# Side-chain substitutions in an antibody Fv against a toxin-antitoxin repressor

The target is the cytotoxic translational repressor of a toxin-antitoxin stability system.

Target sequence: MNEVVYTRKAAKQLRRIQPVDSKAIRNECNKLTGMPNCSNVKALTNHEYQYRLRVGNFRVFFNFDGAICIVTIEEVKKRDERTY

Starting Fv, numbered sequentially along each chain: VH: QVQLQQSGDDLVKPGASVKLSCKASGYTFTDYYMDWIKQRPGQGLEWIGRIYPGSGKTYYNEIFKGKATLTVDISSSTAYIQLSSLSSEDSAVYFCARNGDTTNFFAYWGQGTSVTVSS VL: DIQMTQSPASLSASVGETVTITCRTSGDTFFLLAWYQQKQGKSPQLLVYNADILADGVPSRFSGSGSVTQYTLKISSLQPEDFGNYYCQHNYYFKSTFGGGTKVEIK

Predicted complex (target, then binder):
Amino acid sequence: MNEVVYTRKAAKQLRRIQPVDSKAIRNECNKLTGMPNCSNVKALTNHEYQYRLRVGNFRVFFNFDGAICIVTIEEVKKRDERTY
Amino acid sequence: QVQLQQSGDDLVKPGASVKLSCKASGYTFTDYYMDWIKQRPGQGLEWIGRIYPGSGKTYYNEIFKGKATLTVDISSSTAYIQLSSLSSEDSAVYFCARNGDTTNFFAYWGQGTSVTVSS
Amino acid sequence: DIQMTQSPASLSASVGETVTITCRTSGDTFFLLAWYQQKQGKSPQLLVYNADILADGVPSRFSGSGSVTQYTLKISSLQPEDFGNYYCQHNYYFKSTFGGGTKVEIK
């Protein structure tokens, strides 16, 4: 199982989000201990981050290092209707 | 049902070693970390270390390096802690604990094993 | 390493009161903090994880809050079965640390 950690940037973003949404996002992030075998995850191309997790109107961008068994939550952004 | 069954209490002499066991059932033993926690009488919880049965990888609290050795037997789904060079400071209850399904918190605990080091 | 300071060390309260227990850390825990209840002679039981998520089966009078370096466990409308010891816990990069504990006594 992988350890799920947050960058300072991602943690700041989560602190600005309404508490109910932040809790839902963090609860779904806990499931990323199961990477690479996770639902609601999309591998990204031409992007600074490897993966995206969908949580309602939010997108969680993260990197997965299977060699050291770490998932790093890099950013949490609200869905842009034009994007997804 | 996840269950962690720990070995019976021990009374041991100073300078000896003891090996405590924690038998897991109700889940795939190799998929989850197993942690060990010490609690001296009337005192708080101290994290000793953890082992991943799937790889044998261990992580220790620095103060328990040289005191505690964590091992597993995959065939019996059993985790072990060996405590060496026992002294009165080692008299405590020792718990095994497994994380929850998705995080590094301890959702499942063994019942604890009391070790008493007699003078 | 992250140091954890739990306060108060003990408190006494009456049934029906609201009590608050605080856990302070020497560095940012990034929401990776849990709370446990331990009754005399028993194993600890998980109450709250990831700062504010209530574990399954735990009464809603328990709640967690806080971020960065200060976290709070609140027990609203204290019940007789709530007496015991409470511990905070932080996990970071495969290591774990417990707070010193808070003893809650019912008047």

All structures and binding outcomes here were predicted by computation, and none was measured.

## 1. Heavy-chain T102N and light-chain F30K

With heavy-chain T102N and light-chain F30K, computed binding fell far below that of the parent, the starting Fv. T102 in CDR-H3 had rested against target N30, and F30 in CDR-L1 against target Y6 and A11. The variant could not be placed reliably. Lysine probably suited that nonpolar patch poorly, but the two effects could not be separated.

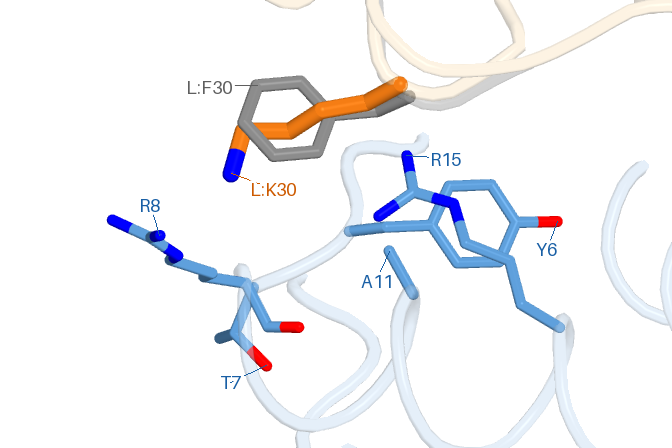
Light-chain F30K is overlaid on the parent's pose near target Y6 and A11, with the old side chain gray, the new one orange and target residues blue. These views use one predicted model apiece and draw its polar contacts as dashes; the description keeps to bonds found in a majority of the models.

## 2. Light-chain F30E

Light-chain F30E alone greatly reduced predicted binding and left no dependable pose. Glutamate might have paired with the nearby target R8 or R15, but it removed the ring covering Y6 and A11. Nonpolar contact apparently mattered more here than complementary charge.

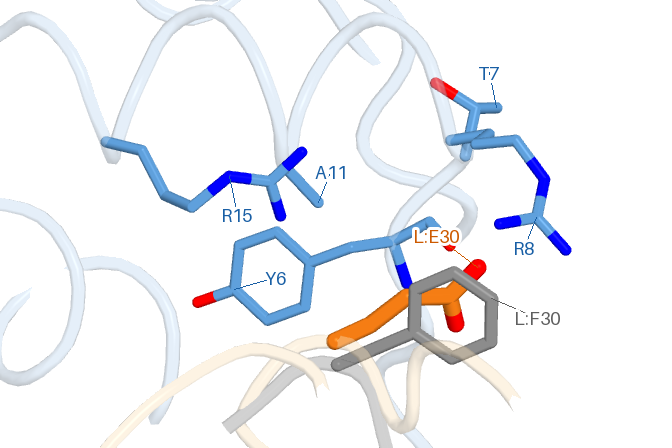
Light-chain F30E is shown with target Y6, T7, R8, A11 and R15.

## 3. Heavy-chain Y32S

Heavy-chain Y32S scored far below the parent in predicted binding. The CDR-H1 tyrosine had lain against the target's N-terminal M1, which serine was probably too short to reach. With the variant's pose uncertain, an effect on the loop's own shape was also possible.

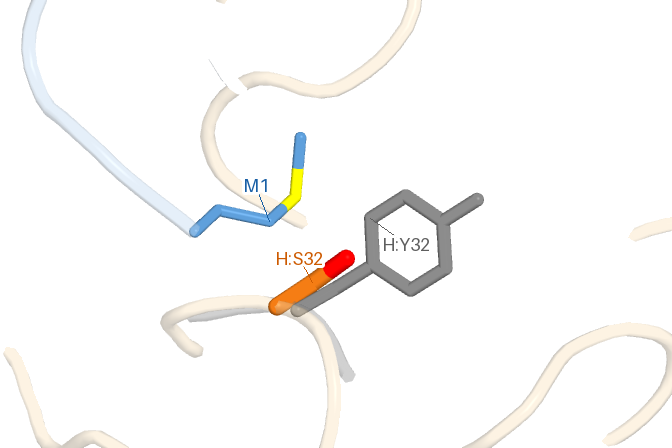
Heavy-chain Y32S is superimposed on the parent's pose beside target M1.

## 4. Light-chain F94H

Light-chain F94H sent computed binding sharply up, and this variant became the parent. In CDR-L3, phenylalanine had touched target E3 and I70 while its backbone hydrogen-bonded to E3. Histidine kept the backbone bond and the I70 contact, and added side-chain hydrogen bonds to E3 and the backbone of target I68. A compact ring with polar nitrogens seemed to suit this partly polar site.

Elsewhere, heavy-chain R50 gained a salt bridge with target E3, heavy-chain Y33 met target C69, and heavy-chain D31 bonded backbone to backbone with target M1.

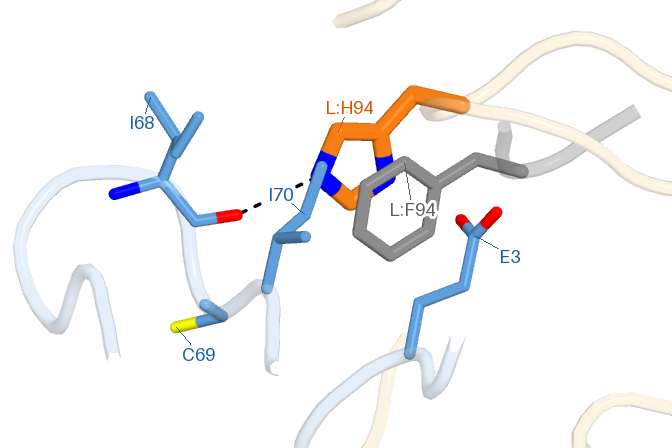
Light-chain F94H is shown among target E3, I68, C69 and I70.

## 5. Light-chain H94Y

Light-chain H94Y was computed to be strongly unfavorable, and no clear pose emerged. Tyrosine can also form hydrogen bonds, but its hydroxyl lies farther out than histidine's nitrogens. It probably could not reproduce the bonds to target E3 and I68, and may have crowded a site that had accepted phenylalanine.

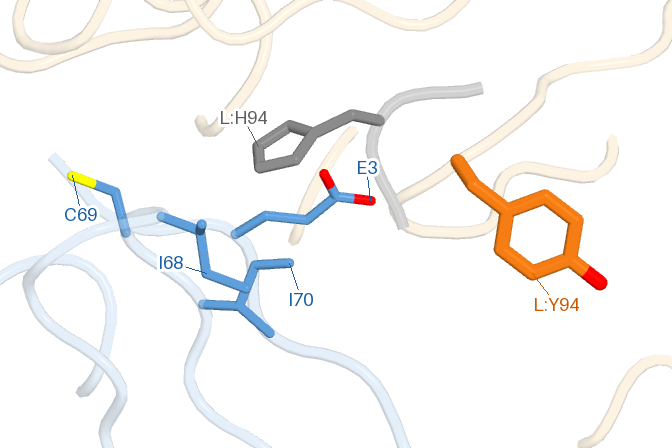
Light-chain H94Y is shown with target E3, I68, C69 and I70.

## 6. Light-chain F31Q

Predicted binding dropped steeply with light-chain F31Q. This CDR-L1 phenylalanine had nestled among A11, L14, R15 and R26 on the target's helices. Arginine offers a hydrocarbon stem and a flat end to an aromatic ring, so the site was probably less polar than its charges implied. The glutamine variant found no settled position.

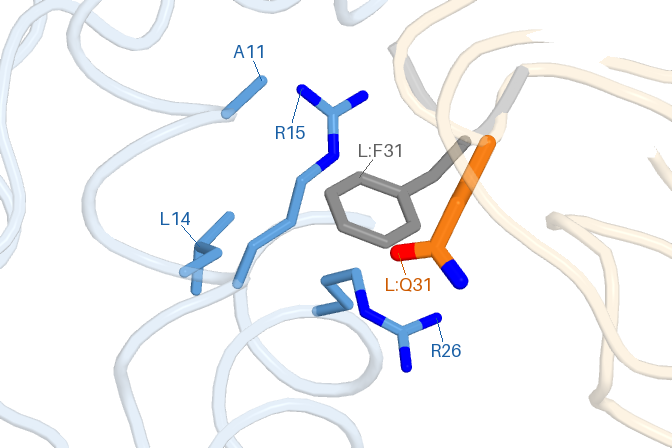
Light-chain F31Q is overlaid on the parent's pose among target A11, L14, R15 and R26.

## 7. Light-chain D52Y

After light-chain D52Y, computed binding went down markedly. The CDR-L2 aspartate had formed a salt bridge with target R26, and had both touched target K23 and bonded to it through its own backbone. Putting a bulky neutral ring between these basic residues plausibly explained why no reliable pose remained.

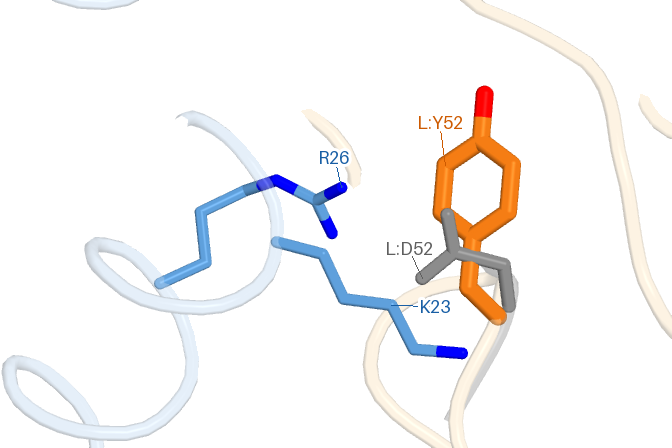
Light-chain D52Y is placed on the parent's pose beside target K23 and R26.

## 8. Heavy-chain D101F

Heavy-chain D101F was also computed to be highly unfavorable, with the pose left unresolved. D101 had hydrogen-bonded to target T33 through its backbone, which phenylalanine could in principle have done too. That contact therefore did not explain the loss; crowding or a reshaped CDR-H3 might have.

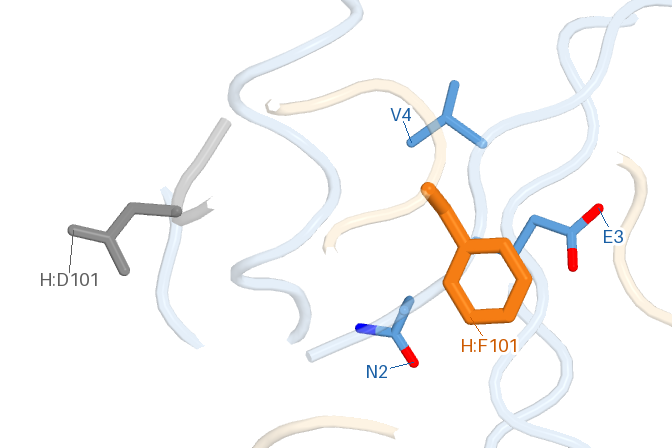
Heavy-chain D101F is superimposed on the parent's pose near target N2, E3 and V4.

## 9. Light-chain D28Y

The light-chain D28Y variant scored well below the parent, a large loss in predicted binding. D28 in CDR-L1 had made a salt bridge with target R15. Tyrosine can stack on arginine but cannot balance its charge, and the lack of a convincing pose suggested that the charge mattered.

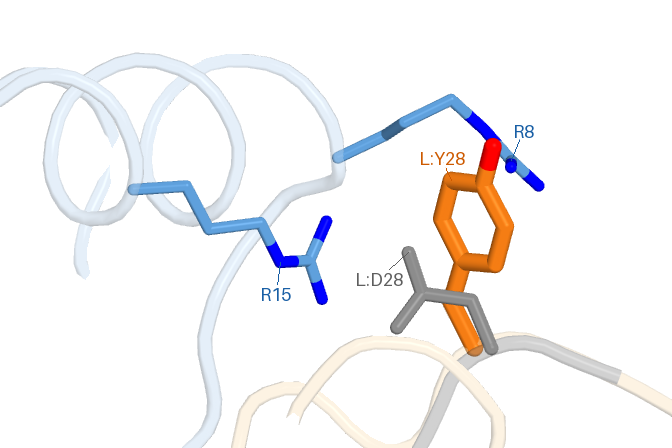
Light-chain D28Y is overlaid on the parent's pose near target R8 and R15.

## 10. Light-chain F31N and L32K

Together, light-chain F31N and L32K reduced predicted binding severely and gave no trustworthy pose. Asparagine removed the ring from the site around target L14, while lysine put a charge where leucine had touched V5 and Y6 on the target's N-terminal strand. Given F31Q, losing the ring may have been enough, so lysine's own effect remained unknown.

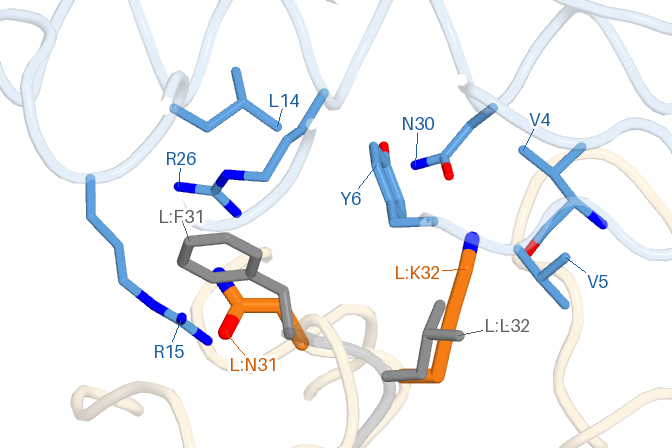
Light-chain F31N and L32K are laid onto the parent's pose near target V5, Y6, L14, R15 and R26.

## 11. Light-chain Y93T

Computed binding went far down with light-chain Y93T. The CDR-L3 tyrosine had covered target V5 and I70, hydrogen-bonded to T72, and bonded through its backbone to E3. Threonine retained a hydroxyl but probably lacked the reach and surface to span these strand residues. The variant's placement was uncertain.

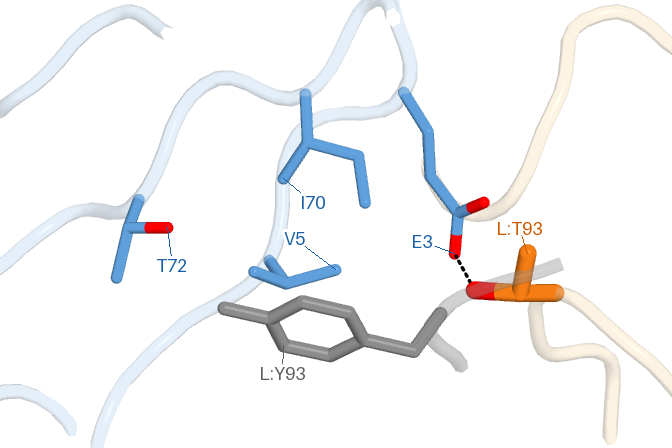
Light-chain Y93T is shown with target E3, V5, I70 and T72.

## 12. Heavy-chain T102D

Heavy-chain T102D greatly reduced predicted binding. In this parent, threonine had leaned on target N30 and K31. Aspartate might have paired with the lysine, yet no credible pose formed. Threonine's small, branched, uncharged shape may have fitted the helix better than a carboxylate, which is costly to strip of water.

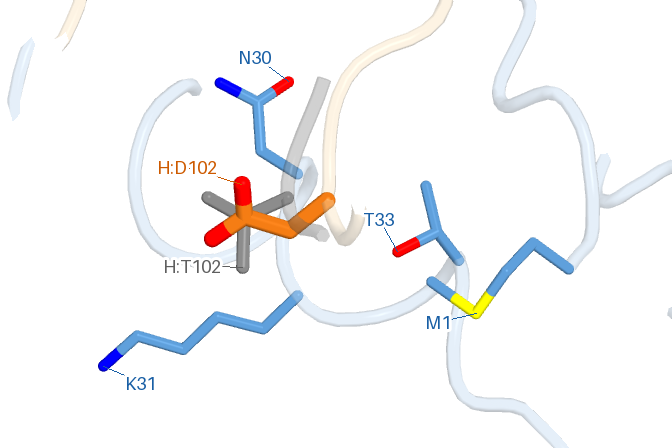
Heavy-chain T102D is shown near target N30, K31 and T33.

## 13. Light-chain L32Q and I53L

Light-chain L32Q with I53L improved predicted binding, and both were carried into the new parent. Glutamine exchanged leucine's contacts with target V5 and Y6 for a hydrogen bond to the backbone of V4. In CDR-L2, L53 kept isoleucine's contact with target K23 but not with N27.

Light-chain H94 also gained contact with target C69 as heavy-chain Y33 lost it. Light-chain D52 lost its backbone bond to K23, and light-chain Y92 its contact with V5. An amide is a natural partner for exposed strand backbone, but neither substitution was tested alone.

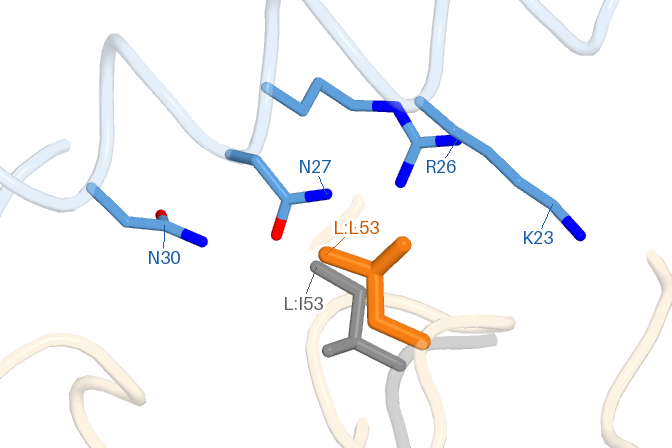
Light-chain I53L is shown beside target K23, R26, N27 and N30.

## 14. Heavy-chain N104I

With heavy-chain N104I, computed binding went up, and the variant replaced the parent. The CDR-H3 asparagine had hydrogen-bonded to the backbone of target V4, whereas isoleucine only grazed E3, so local contacts did not explain the gain.

The benefit may have been indirect. Heavy-chain Y33 and Y52 gained hydrogen bonds to the backbone of target M1, and Y52 also settled against that residue. Meanwhile heavy-chain Y32 lost contact with M1, and light-chain H94 with C69.

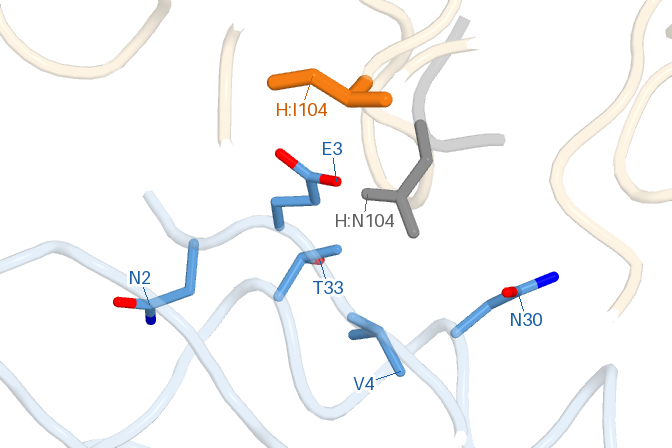
Heavy-chain N104I is shown near target N2, E3 and V4.

## 15. Heavy-chain T102Y and light-chain N50Y

The combination of heavy-chain T102Y and light-chain N50Y scored far below the parent in predicted binding. T102 had touched target N30, and N50 in CDR-L2 had hydrogen-bonded to N30 and, through its backbone, to R26.

The Fv adopted a different pose. Y102 lay against target Y6, A11, L14, S22 and R26, hydrogen-bonding to S22. Y50 bonded to the backbone of target Y6 and spread along Y6, T7, R8 and A11. One or both rings were probably too large for the original site, and the extensive new contacts did not compensate.

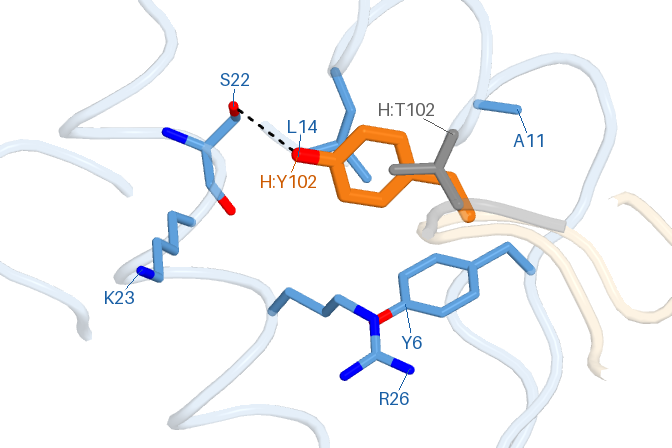
Heavy-chain T102Y is shown near target Y6, A11, L14, S22 and R26, with the parent laid onto the new pose.

## 16. Heavy-chain Y52M

Heavy-chain Y52M left predicted binding essentially unchanged, and the parent was retained. The CDR-H2 tyrosine had touched target M1 and bonded to its backbone, while methionine made no lasting target contact. Those interactions apparently contributed little, making them a doubtful explanation for the gain from N104I.

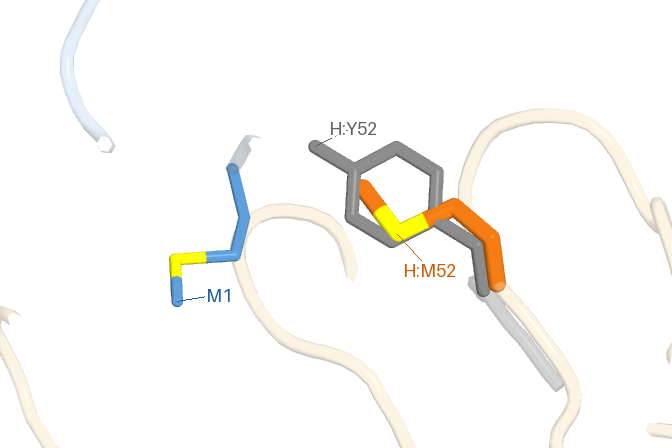
Heavy-chain Y52M is shown beside target M1.

## 17. Heavy-chain Y52N and light-chain Y93H

Pairing heavy-chain Y52N with light-chain Y93H was computed to be unfavorable. N52 gave up the contacts with target M1 and only brushed C69. H93 preserved the backbone bond to target E3 and the contacts with V5 and I70. The tolerance of Y52M hinted that the smaller, more polar ring at 93 carried the cost, but neither substitution was isolated.

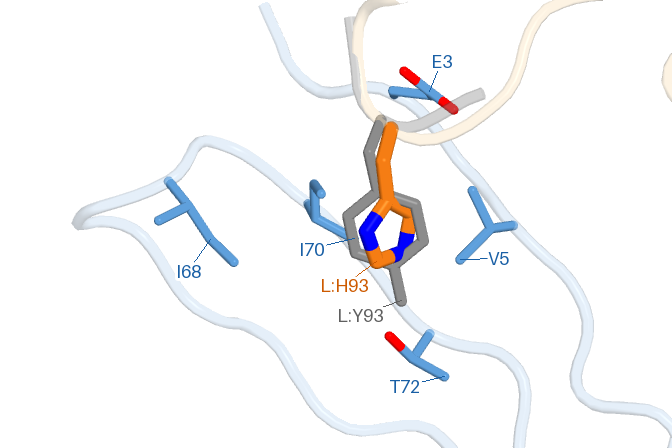
Light-chain Y93H is shown with target E3, V5, I68, I70 and T72.

## What the predictions favor against this target

The best design was variant 14, carrying light-chain L32Q, I53L and F94H and heavy-chain N104I. Its interface was confidently modelled, and its predicted binding was far above that of the starting Fv.

Final sequence: VH: QVQLQQSGDDLVKPGASVKLSCKASGYTFTDYYMDWIKQRPGQGLEWIGRIYPGSGKTYYNEIFKGKATLTVDISSSTAYIQLSSLSSEDSAVYFCARNGDTTIFFAYWGQGTSVTVSS VL: DIQMTQSPASLSASVGETVTITCRTSGDTFFQLAWYQQKQGKSPQLLVYNADLLADGVPSRFSGSGSVTQYTLKISSLQPEDFGNYYCQHNYYHKSTFGGGTKVEIK

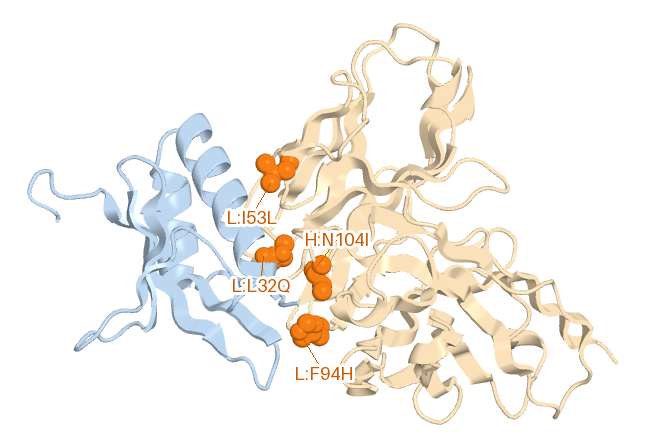
The whole final complex is shown with the target pale blue, the binder pale orange and the side chains that differ from the start as orange spheres.

On the target's helical side, the predictions favor aromatic rings flanked by acids. Light-chain F30 covers target Y6 to R8, and F31 fills the site around A11 and L14, while light-chain D28 and D52 pair with target R15 and R26. Beside target N30, they favor keeping the compact heavy-chain T102 and light-chain N50.

On the strands, they favor tyrosine at light-chain 93 over target V5 and I70, and histidine at light-chain 94, bonding to E3 and the backbone of I68 and C69. Light-chain Q32, which bonds to the target's V4 backbone, was favored jointly with L53. Isoleucine is preferred to asparagine at heavy-chain 104 for unclear reasons, and heavy-chain 52 tolerates methionine.

The predictions argue against polar replacements for light-chain F30 and F31, shrinking light-chain Y93 or heavy-chain Y32, and putting large rings in place of light-chain D28, D52 and H94 or heavy-chain D101.